# A nanobody against a DUF1801 protein, side chain by side chain

A tryptophan on a β-strand was the landmark of this site, offering a broad aromatic surface alongside a partly hydrophobic helix and a glutamine-bearing loop. The target was a DUF1801 domain-containing protein from a Microbacteriaceae bacterium, and the binder was a nanobody (VHH). All structures and binding effects described here were computed, and none was measured.

Target sequence: MRKLERDEAELYFDLIPKSQAEVLLDLRARLVKLAKAEEDLIISYQLPTIRVEGKNFLAFAAWKDFYSIYLLSGRLGEFIADELTQGDLDKSTLRFAWNERVTDKTLKLLIKAKKEELAAKAR

Starting nanobody: DVQLVESGGGLVQPGGSLRLSCAASESILRAPLMAWYRQGPGEQRELVAVINTEGNAKYADSVKGRFTISRDNAKNMVYLLMSNLRPEDTAVYYCNRIPPAPWGQGTQVTVSS

In silico complex, binder last:
């Protein structure tokens, strides 16, 4: 049973620096639109997460010097590494400097790859 | 990975106070938020308090006015001062950063007459 259920997302974005919140809220809005998510951002314990068709899809977070997109998959990074044109990929985490806006091209790549992965696992 | 070690728990009577400590093995300034959580018997872990690098804090409604989260960035420490403790505060208390590191062992707080 969670004591802060309704306001967890608001708490996260309220407490990080406003410039960082603007970057991540823009990222969130674009992910929701491009992935056609049925659910908005859900912070389950500790990490802003986008859900699609009832499953955790991608997560993201602020760090002091960068922000990250989490692929939530041990293997997806390997499959897309050669197609990435921005960001610093480390295993299942893609990192960007705060002044590096993730392009829609990159987001579409991540979304396509993630949807294909989840479709393959749903068999 | 950063290691987080909680301490300061114990047995206390209702109305009592405890101060919990969280020691991090590396700088706590890398993540924007530090937090305390607790897990009561048969319960899921829940957020208790969260604090940013400037010292701004937010609290679960059940602990507002009784608990204070603080941080010492130079020492890589996070604290939870708990006052006016109640039996329902009985839990294992954990600290973490957001985004999360591996969980520590936690520290047990037991409030019993």
């Amino acid at each position: 049973m969670r004591k802060l259920e309704r306001d967890e997302a608001e708490l996260y974005f309220d407490l990080i620096p406003k410039s960082q919140a603007e970057v991540l809220l823009d990222l969130r809005a674009r992910l929701v639109k491009l992935a056609k998510a049925e659910e908005d951002l859900i912070i389950s314990y500790q990490l802003p997460t986008i859900r699609v068709e009832g499953k955790n899809f991608l997560a993201f977070a602020a760090w002091k010097d960068f922000y990250s997109i989490y692929l939530l998959s041990g293997r997806l990074g390997e499959f897309i590494a050669d197609e990435l044109t921005q960001g610093d990929l480390d295993k299942s985490t893609l990192r960007f400097a705060w002044n590096e806006r993730v392009t829609d091209k990159t987001l579409k790549l991540l979304i396509k790859a993630k949807k294909e992965e989840l479709a393959a696992k749903a068999r | 990975d950063v290691q987080l070690v909680e301490s300061g728990g114990g047995l206390v009577q209702p109305g009592g106070s405890l101060r919990l400590s969280c020691a991090a093995s590396e700088s706590i300034l890398r993540a924007p938020l530090m937090a305390w959580y607790r897990q009561g018997p048969g319960e899921q872990r829940e957020l208790v308090a969260v604090i940013n690098t400037e010292g701004n804090a937010k609290y679960a409604d059940s602990v507002k006015g009784r608990f204070t989260i603080s941080r010492d960035n130079a020492k890589n420490m996070v604290y939870l001062l708990m006052s006016n403790l109640r039996p329902e505060d009985t839990a294992v208390y954990y600290c973490n950063r957001i985004p999360p590191a591996p969980w520590g062992q936690g520290t047990q707080v037991t409030v019993s007459s």

Numbering runs sequentially along each chain and follows no antibody scheme. In the starting model, the nanobody's first two binding loops, CDR1 and CDR2, covered the target's Y12, L15 and I16, in and just beyond the helix. CDR1 also reached the strand carrying the tryptophan, W63. CDR3 met the target's Y12, Q46, L47, A61 and W63, with framework residues adding support at Y45 and Q46. Each variant was built on and compared with the current lead, the best design up to that point.

## CDR1 and the hydrophobic patch

The first variant, L29F/T53I, was predicted to weaken binding greatly. The nanobody's L29 in CDR1 had only grazed the target's K64, and T53 in CDR2 had no consistent partner. The variant could not be placed reliably on the target. Such sparse original contacts did not explain the loss, and the starting design remained the current lead.

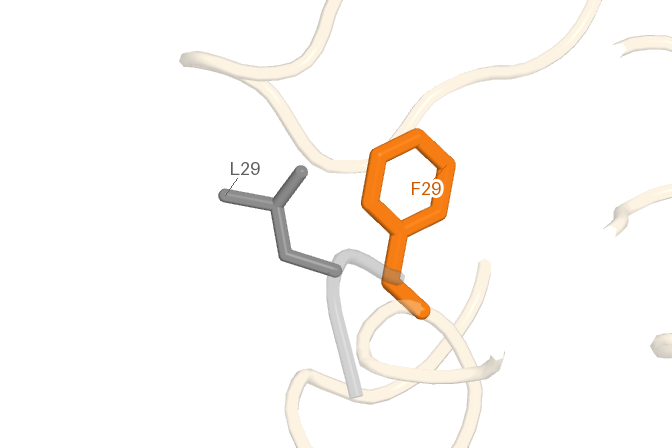
L29F is overlaid on the earlier design's pose, with the old side chain gray and the new one orange; target residues, blue in other close-ups, are too distant to be drawn. Dashes in these pictures mark polar contacts in a single prediction; only those that persist from model to model count as bonds in the text.

L33N, tried alone, also weakened predicted binding sharply. The nanobody's L33 had nestled against the target's Y12, L15 and I16, whereas the asparagine variant yielded no trustworthy complex. Asparagine is close to leucine in size, but its amide needs hydrogen-bond partners when removed from water. This nonpolar patch probably offered too little in return.

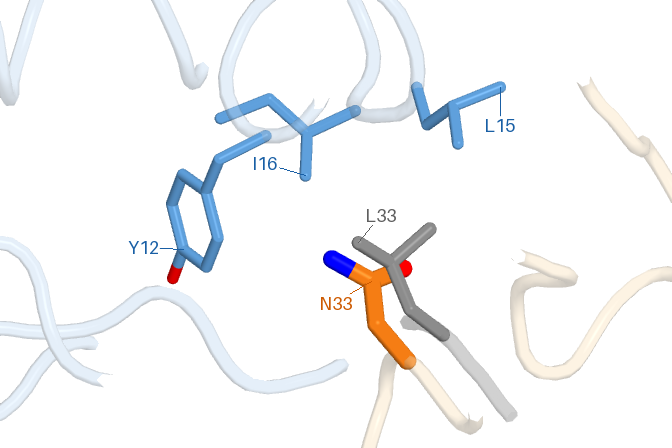
L33N is shown beside the target's Y12, L15 and I16.

With R30D/L33V, binding was predicted to weaken. The nanobody's D30 kept the hydrogen bond that R30 had made to the target's K64, a link between backbones that needs no particular side chain, and it also touched W63. The shorter V33 reached the target's Y12 but lost L15 and I16. Elsewhere, the nanobody's P32 gained contact with W63, and its P99 with Y70. Poorer coverage of the patch was a plausible cause, although the charge reversal at position 30 could have contributed.

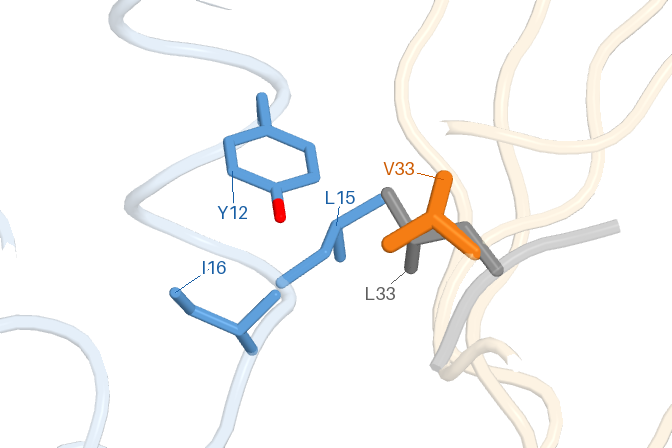
L33V appears with the target's Y12, L15 and I16.

## CDR3 at the glutamine loop, and the edge of CDR2

N56D/I98L was predicted to strengthen binding. In CDR2, position 56 only brushed the target's L15, whether as asparagine or aspartate. In CDR3, I98 had rested against the target's Y12, and L98 reached Q46 as well, although the neighbouring P99 lost contact with the target's L47. Leucine branches farther from the backbone than isoleucine, which may have helped it span helix and loop, but neither change could be credited separately. Both were carried forward in the current lead.

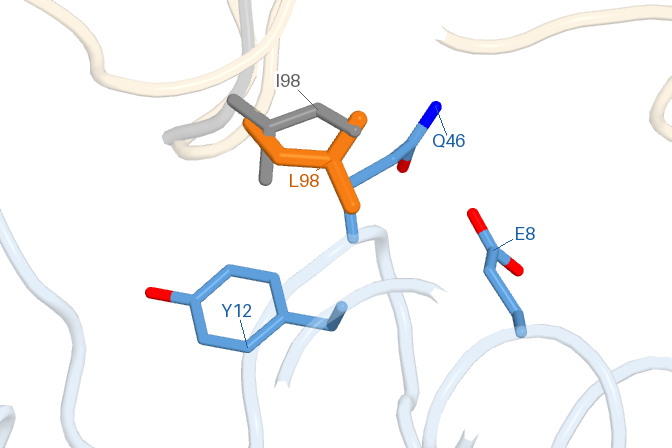
I98L is shown among the target's E8, Y12 and Q46.

P100A, farther along CDR3, weakened binding in the prediction. The proline had lain against the target's Q46 and L47, and alanine kept only Q46. The nanobody's P99 regained L47, evidently without making up the difference. Proline both supplies a compact nonpolar ring and restricts the backbone, so alanine may have cost surface contact as well as loop rigidity.

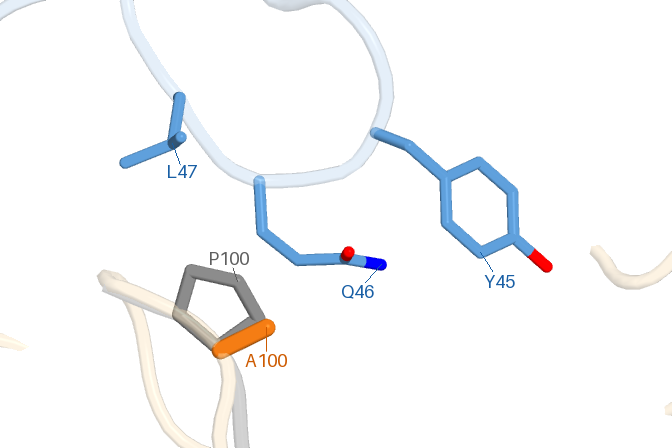
P100A is drawn with the target's Y45, Q46 and L47.

At the same position, P100F was predicted to weaken binding severely. Phenylalanine likewise kept the target's Q46 and lost L47, which the nanobody's P99 again picked up. This time the nanobody's L98 also lost the target's Y12, suggesting that the bulky ring disturbed the seating of the loop. With both a smaller and a larger replacement faring worse, P100 stayed.

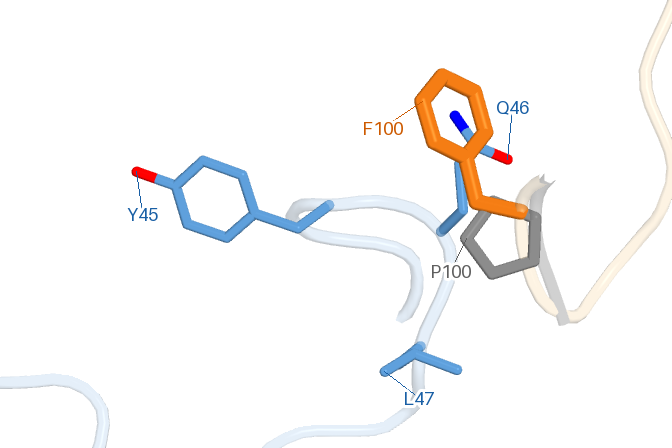
P100F is drawn with the target's Y45, Q46 and L47.

## CDR2 at the end of the helix, with CDR3 alongside

For N52T/L98F, the prediction was much weaker binding. The nanobody's N52 in CDR2 had leaned on the target's L15 and hydrogen-bonded to its backbone, while L98 had touched Y12 and Q46. No dependable bound arrangement emerged for the variant. Threonine may have been too short to preserve the hydrogen bond, but its effect could not be separated from that of the phenylalanine.

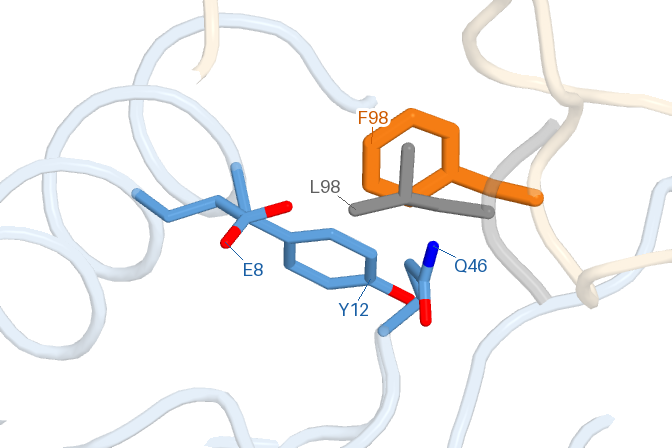
L98F is overlaid on the earlier design's pose near the target's E8, Y12 and Q46.

N52E on its own was predicted to weaken binding drastically. It removed the amide that had bonded to the backbone of the target's L15, and the nanobody's placement became uncertain. Helix ends often expose backbone carbonyls, to which asparagine can donate a hydrogen bond. Glutamate is longer, negatively charged and normally unable to donate one, which probably made it a poor match here.

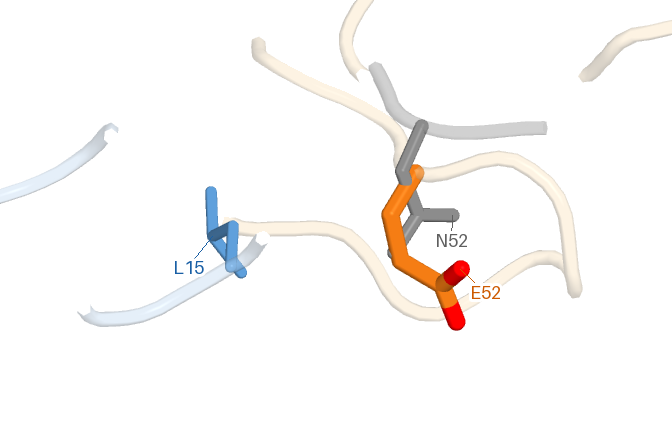
N52E is shown next to the target's L15.

K58R/P99G brought a large drop in predicted binding. In the current lead, K58 of CDR2 lay along the target's L11 and L15, and P99 of CDR3 sat against A61 and W63. The variant's model was too uncertain to assign new contacts. Arginine preserved the positive charge, whereas glycine removed a ring well suited to an aromatic partner and loosened the backbone. Chemistry made P99G the likelier cause, though the pair did not establish it.

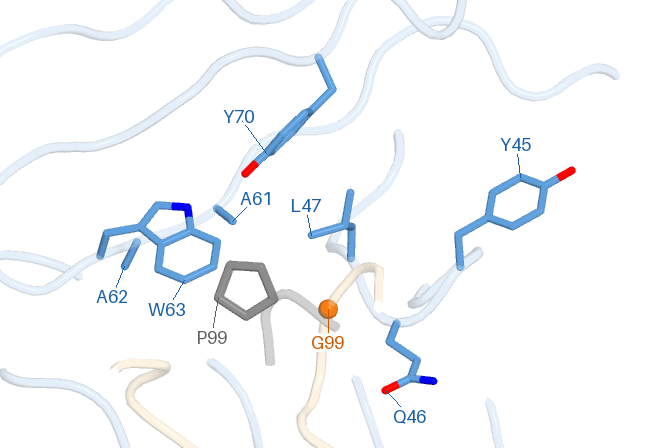
P99G is shown amid the target's Y45, Q46, L47, A61, A62, W63 and Y70.

## The loops around the target's Y12 and W63

D56N/L98P was predicted to weaken binding greatly. The nanobody's D56 had only skimmed the target's L15, while L98 had bridged Y12 and Q46, and the variant had no reliable bound structure. Because D56N restored the original residue, this sequence was simply the starting design with proline at 98. That pointed to the proline, which lacks a backbone NH and may have constrained CDR3 unfavourably just ahead of P99 and P100.

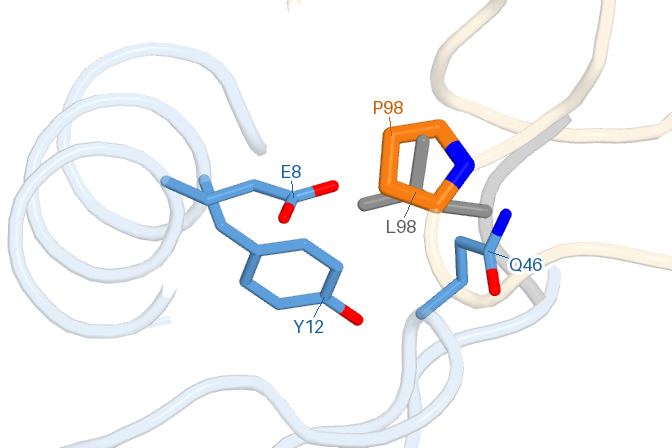
L98P is overlaid on the earlier design's pose beside the target's E8, Y12 and Q46.

Combining that change with one in CDR1, as R30S/L98P, again weakened predicted binding by a wide margin. Like the arginine before it, the nanobody's S30 touched the target's W63 and kept the backbone bond to K64. P98 still met the target's Y12 and Q46. The contacts therefore did not explain the result: touching the same partners need not mean fitting them equally well.

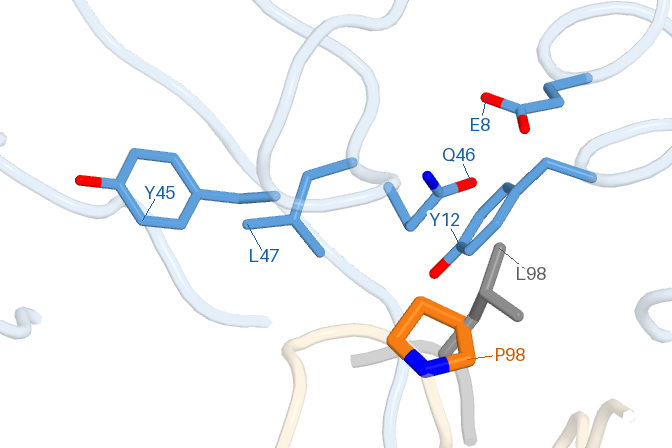
L98P appears with the target's E8, Y12, Y45, Q46 and L47.

Binding was also predicted to weaken steeply with L33V/R97Y. The nanobody's V33 kept only the target's L15, giving up Y12 and I16. In CDR3, R97 had rested on the target's W63, but Y97 found no lasting partner. Arginine's long chain and flat, charged tip suit a tryptophan surface, so either change could have mattered. In both variants containing it, valine covered less of the hydrophobic patch than leucine had.

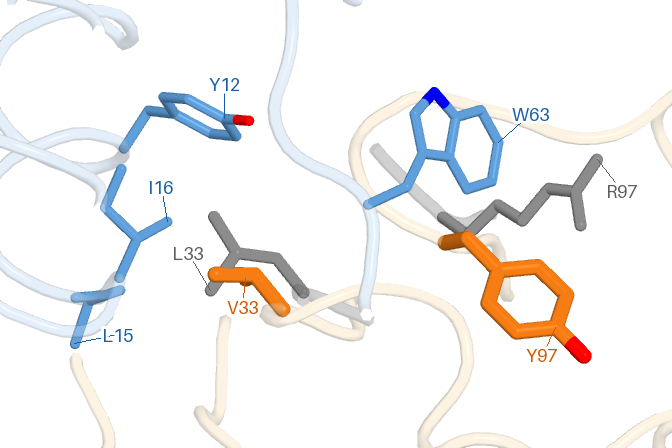
L33V/R97Y is shown with the target's Y12, L15, I16 and W63.

The single change L98Y was predicted to strengthen binding. Tyrosine retained leucine's contacts with the target's Y12 and Q46, and it extended to E8 on the helix, both touching it and forming a hydrogen bond. The nanobody's R97 gained a backbone hydrogen bond to the target's Q46, while its A31 lost contact with W63. Tyrosine probably suited this spot because its ring supplied nonpolar surface while its hydroxyl reached a polar partner. This variant, carrying D56 and Y98, became the current lead.

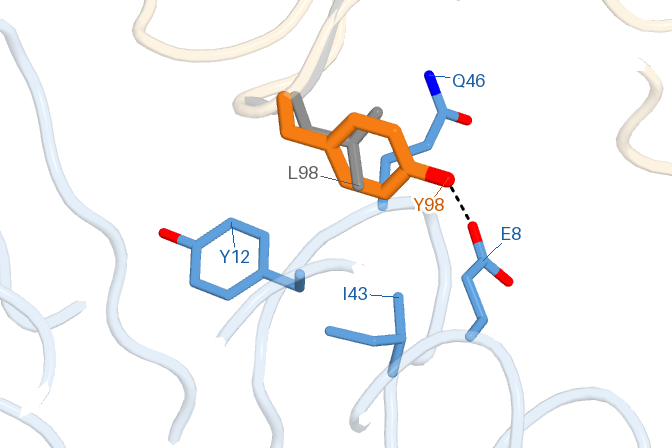
L98Y is shown among the target's E8, Y12, I43 and Q46.

Y98N/P99W weakened modelled binding severely. The nanobody's Y98 had engaged the target's E8, Y12 and Q46, and P99 had fitted against A61 and W63. With both replaced, no convincing complex was found. Asparagine was probably too short to cover the tyrosine's span, and tryptophan may have crowded the space that proline had filled, but their shares of the loss were unknown.

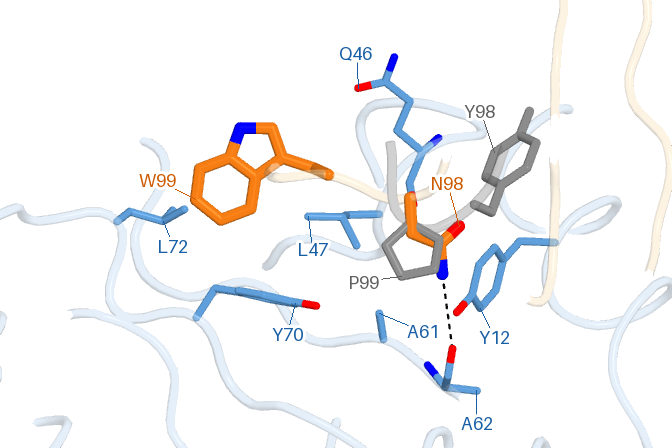
Y98N/P99W is drawn with the target's Y12, Q46, L47, A61, A62, Y70 and L72.

Y98P alone was predicted to make binding far weaker. It removed the ring and hydroxyl that had served the target's E8, Y12 and Q46, leaving the bound position unresolved. Here the cost belonged to a single change, and it agreed with both earlier variants carrying P98. Lost reach and a restricted backbone were each plausible reasons.

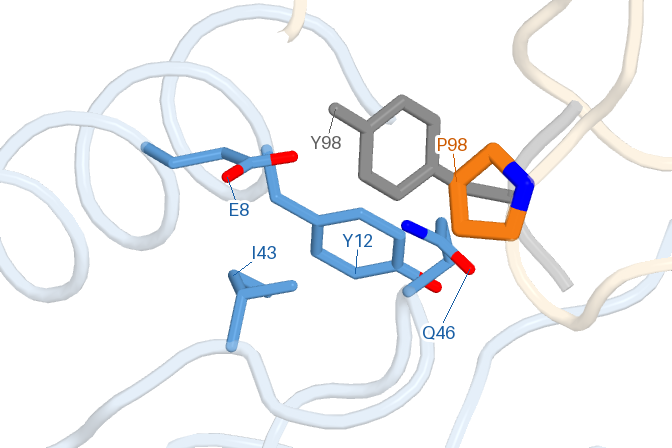
Y98P appears beside the target's E8, Y12, I43 and Q46.

With L33F/Y98L, predicted binding weakened greatly. The nanobody's L33 had covered the target's Y12, L15 and I16, and Y98 had supplied a hydrogen bond to E8 that leucine's side chain could not make. The variant could not be positioned with confidence. Since the previous lead had formed a defined interface with L98 and differed only at position 33, phenylalanine probably added a problem of its own, perhaps excess bulk.

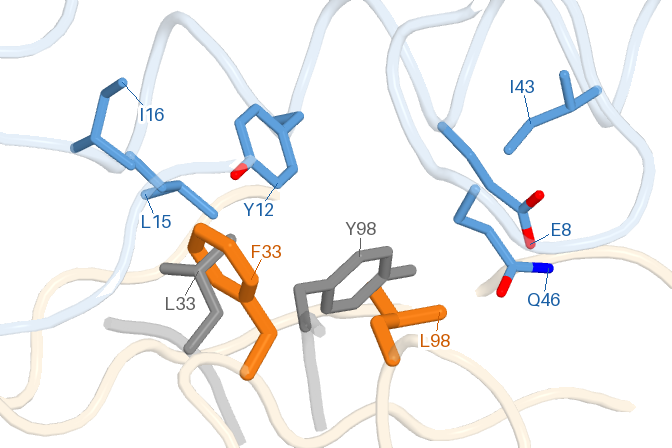
L33F/Y98L is shown with the target's E8, Y12, L15, I16, I43 and Q46.

## The interface as a whole

The best design overall was the L98Y variant, which differed from the start by N56D/I98Y. It was predicted to bind far more strongly than the starting nanobody, and its interface was modelled with confidence.

Final nanobody: DVQLVESGGGLVQPGGSLRLSCAASESILRAPLMAWYRQGPGEQRELVAVINTEGDAKYADSVKGRFTISRDNAKNMVYLLMSNLRPEDTAVYYCNRYPPAPWGQGTQVTVSS

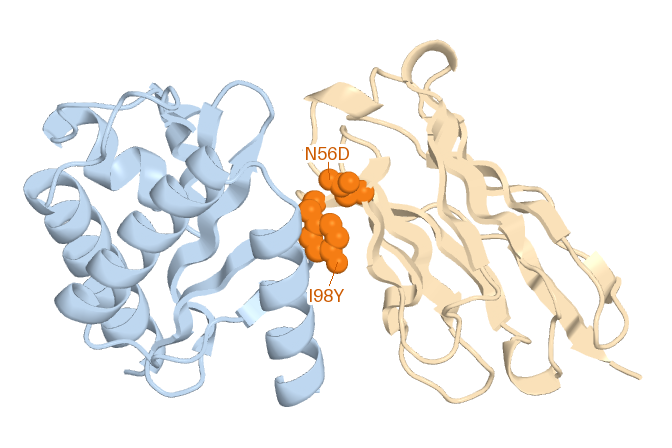
The whole final complex is shown with the target pale blue, the nanobody pale orange and the side chains changed by N56D/I98Y as orange spheres.

Along the target's helix, the predictions favoured a medium-sized hydrophobic side chain at nanobody position 33, where leucine covered Y12, L15 and I16. They favoured asparagine at 52 for its hydrogen bond to the target's L15 backbone, and tyrosine at 98 to span Y12 and Q46 while bonding to E8. The nanobody's D56 was retained, but its own contribution was never isolated.

At the target's strands and glutamine loop, the favoured designs kept the nanobody's R97 against W63, its compact P99 against A61 and W63, and its P100 against Q46 and L47. The nanobody's Y37, N96 and W103 also met Q46, and the backbone at position 30 bonded to the target's K64.

The predictions argued against polar, shorter or bulkier residues at nanobody position 33, glutamate at 52, proline at 98, and alanine or phenylalanine at 100. Replacing R97 or P99 also looked unfavourable, although that evidence, like the case against valine at 33, came only from paired changes. Overall, they favoured closely fitted nonpolar side chains, with polar groups placed where the target offered a partner.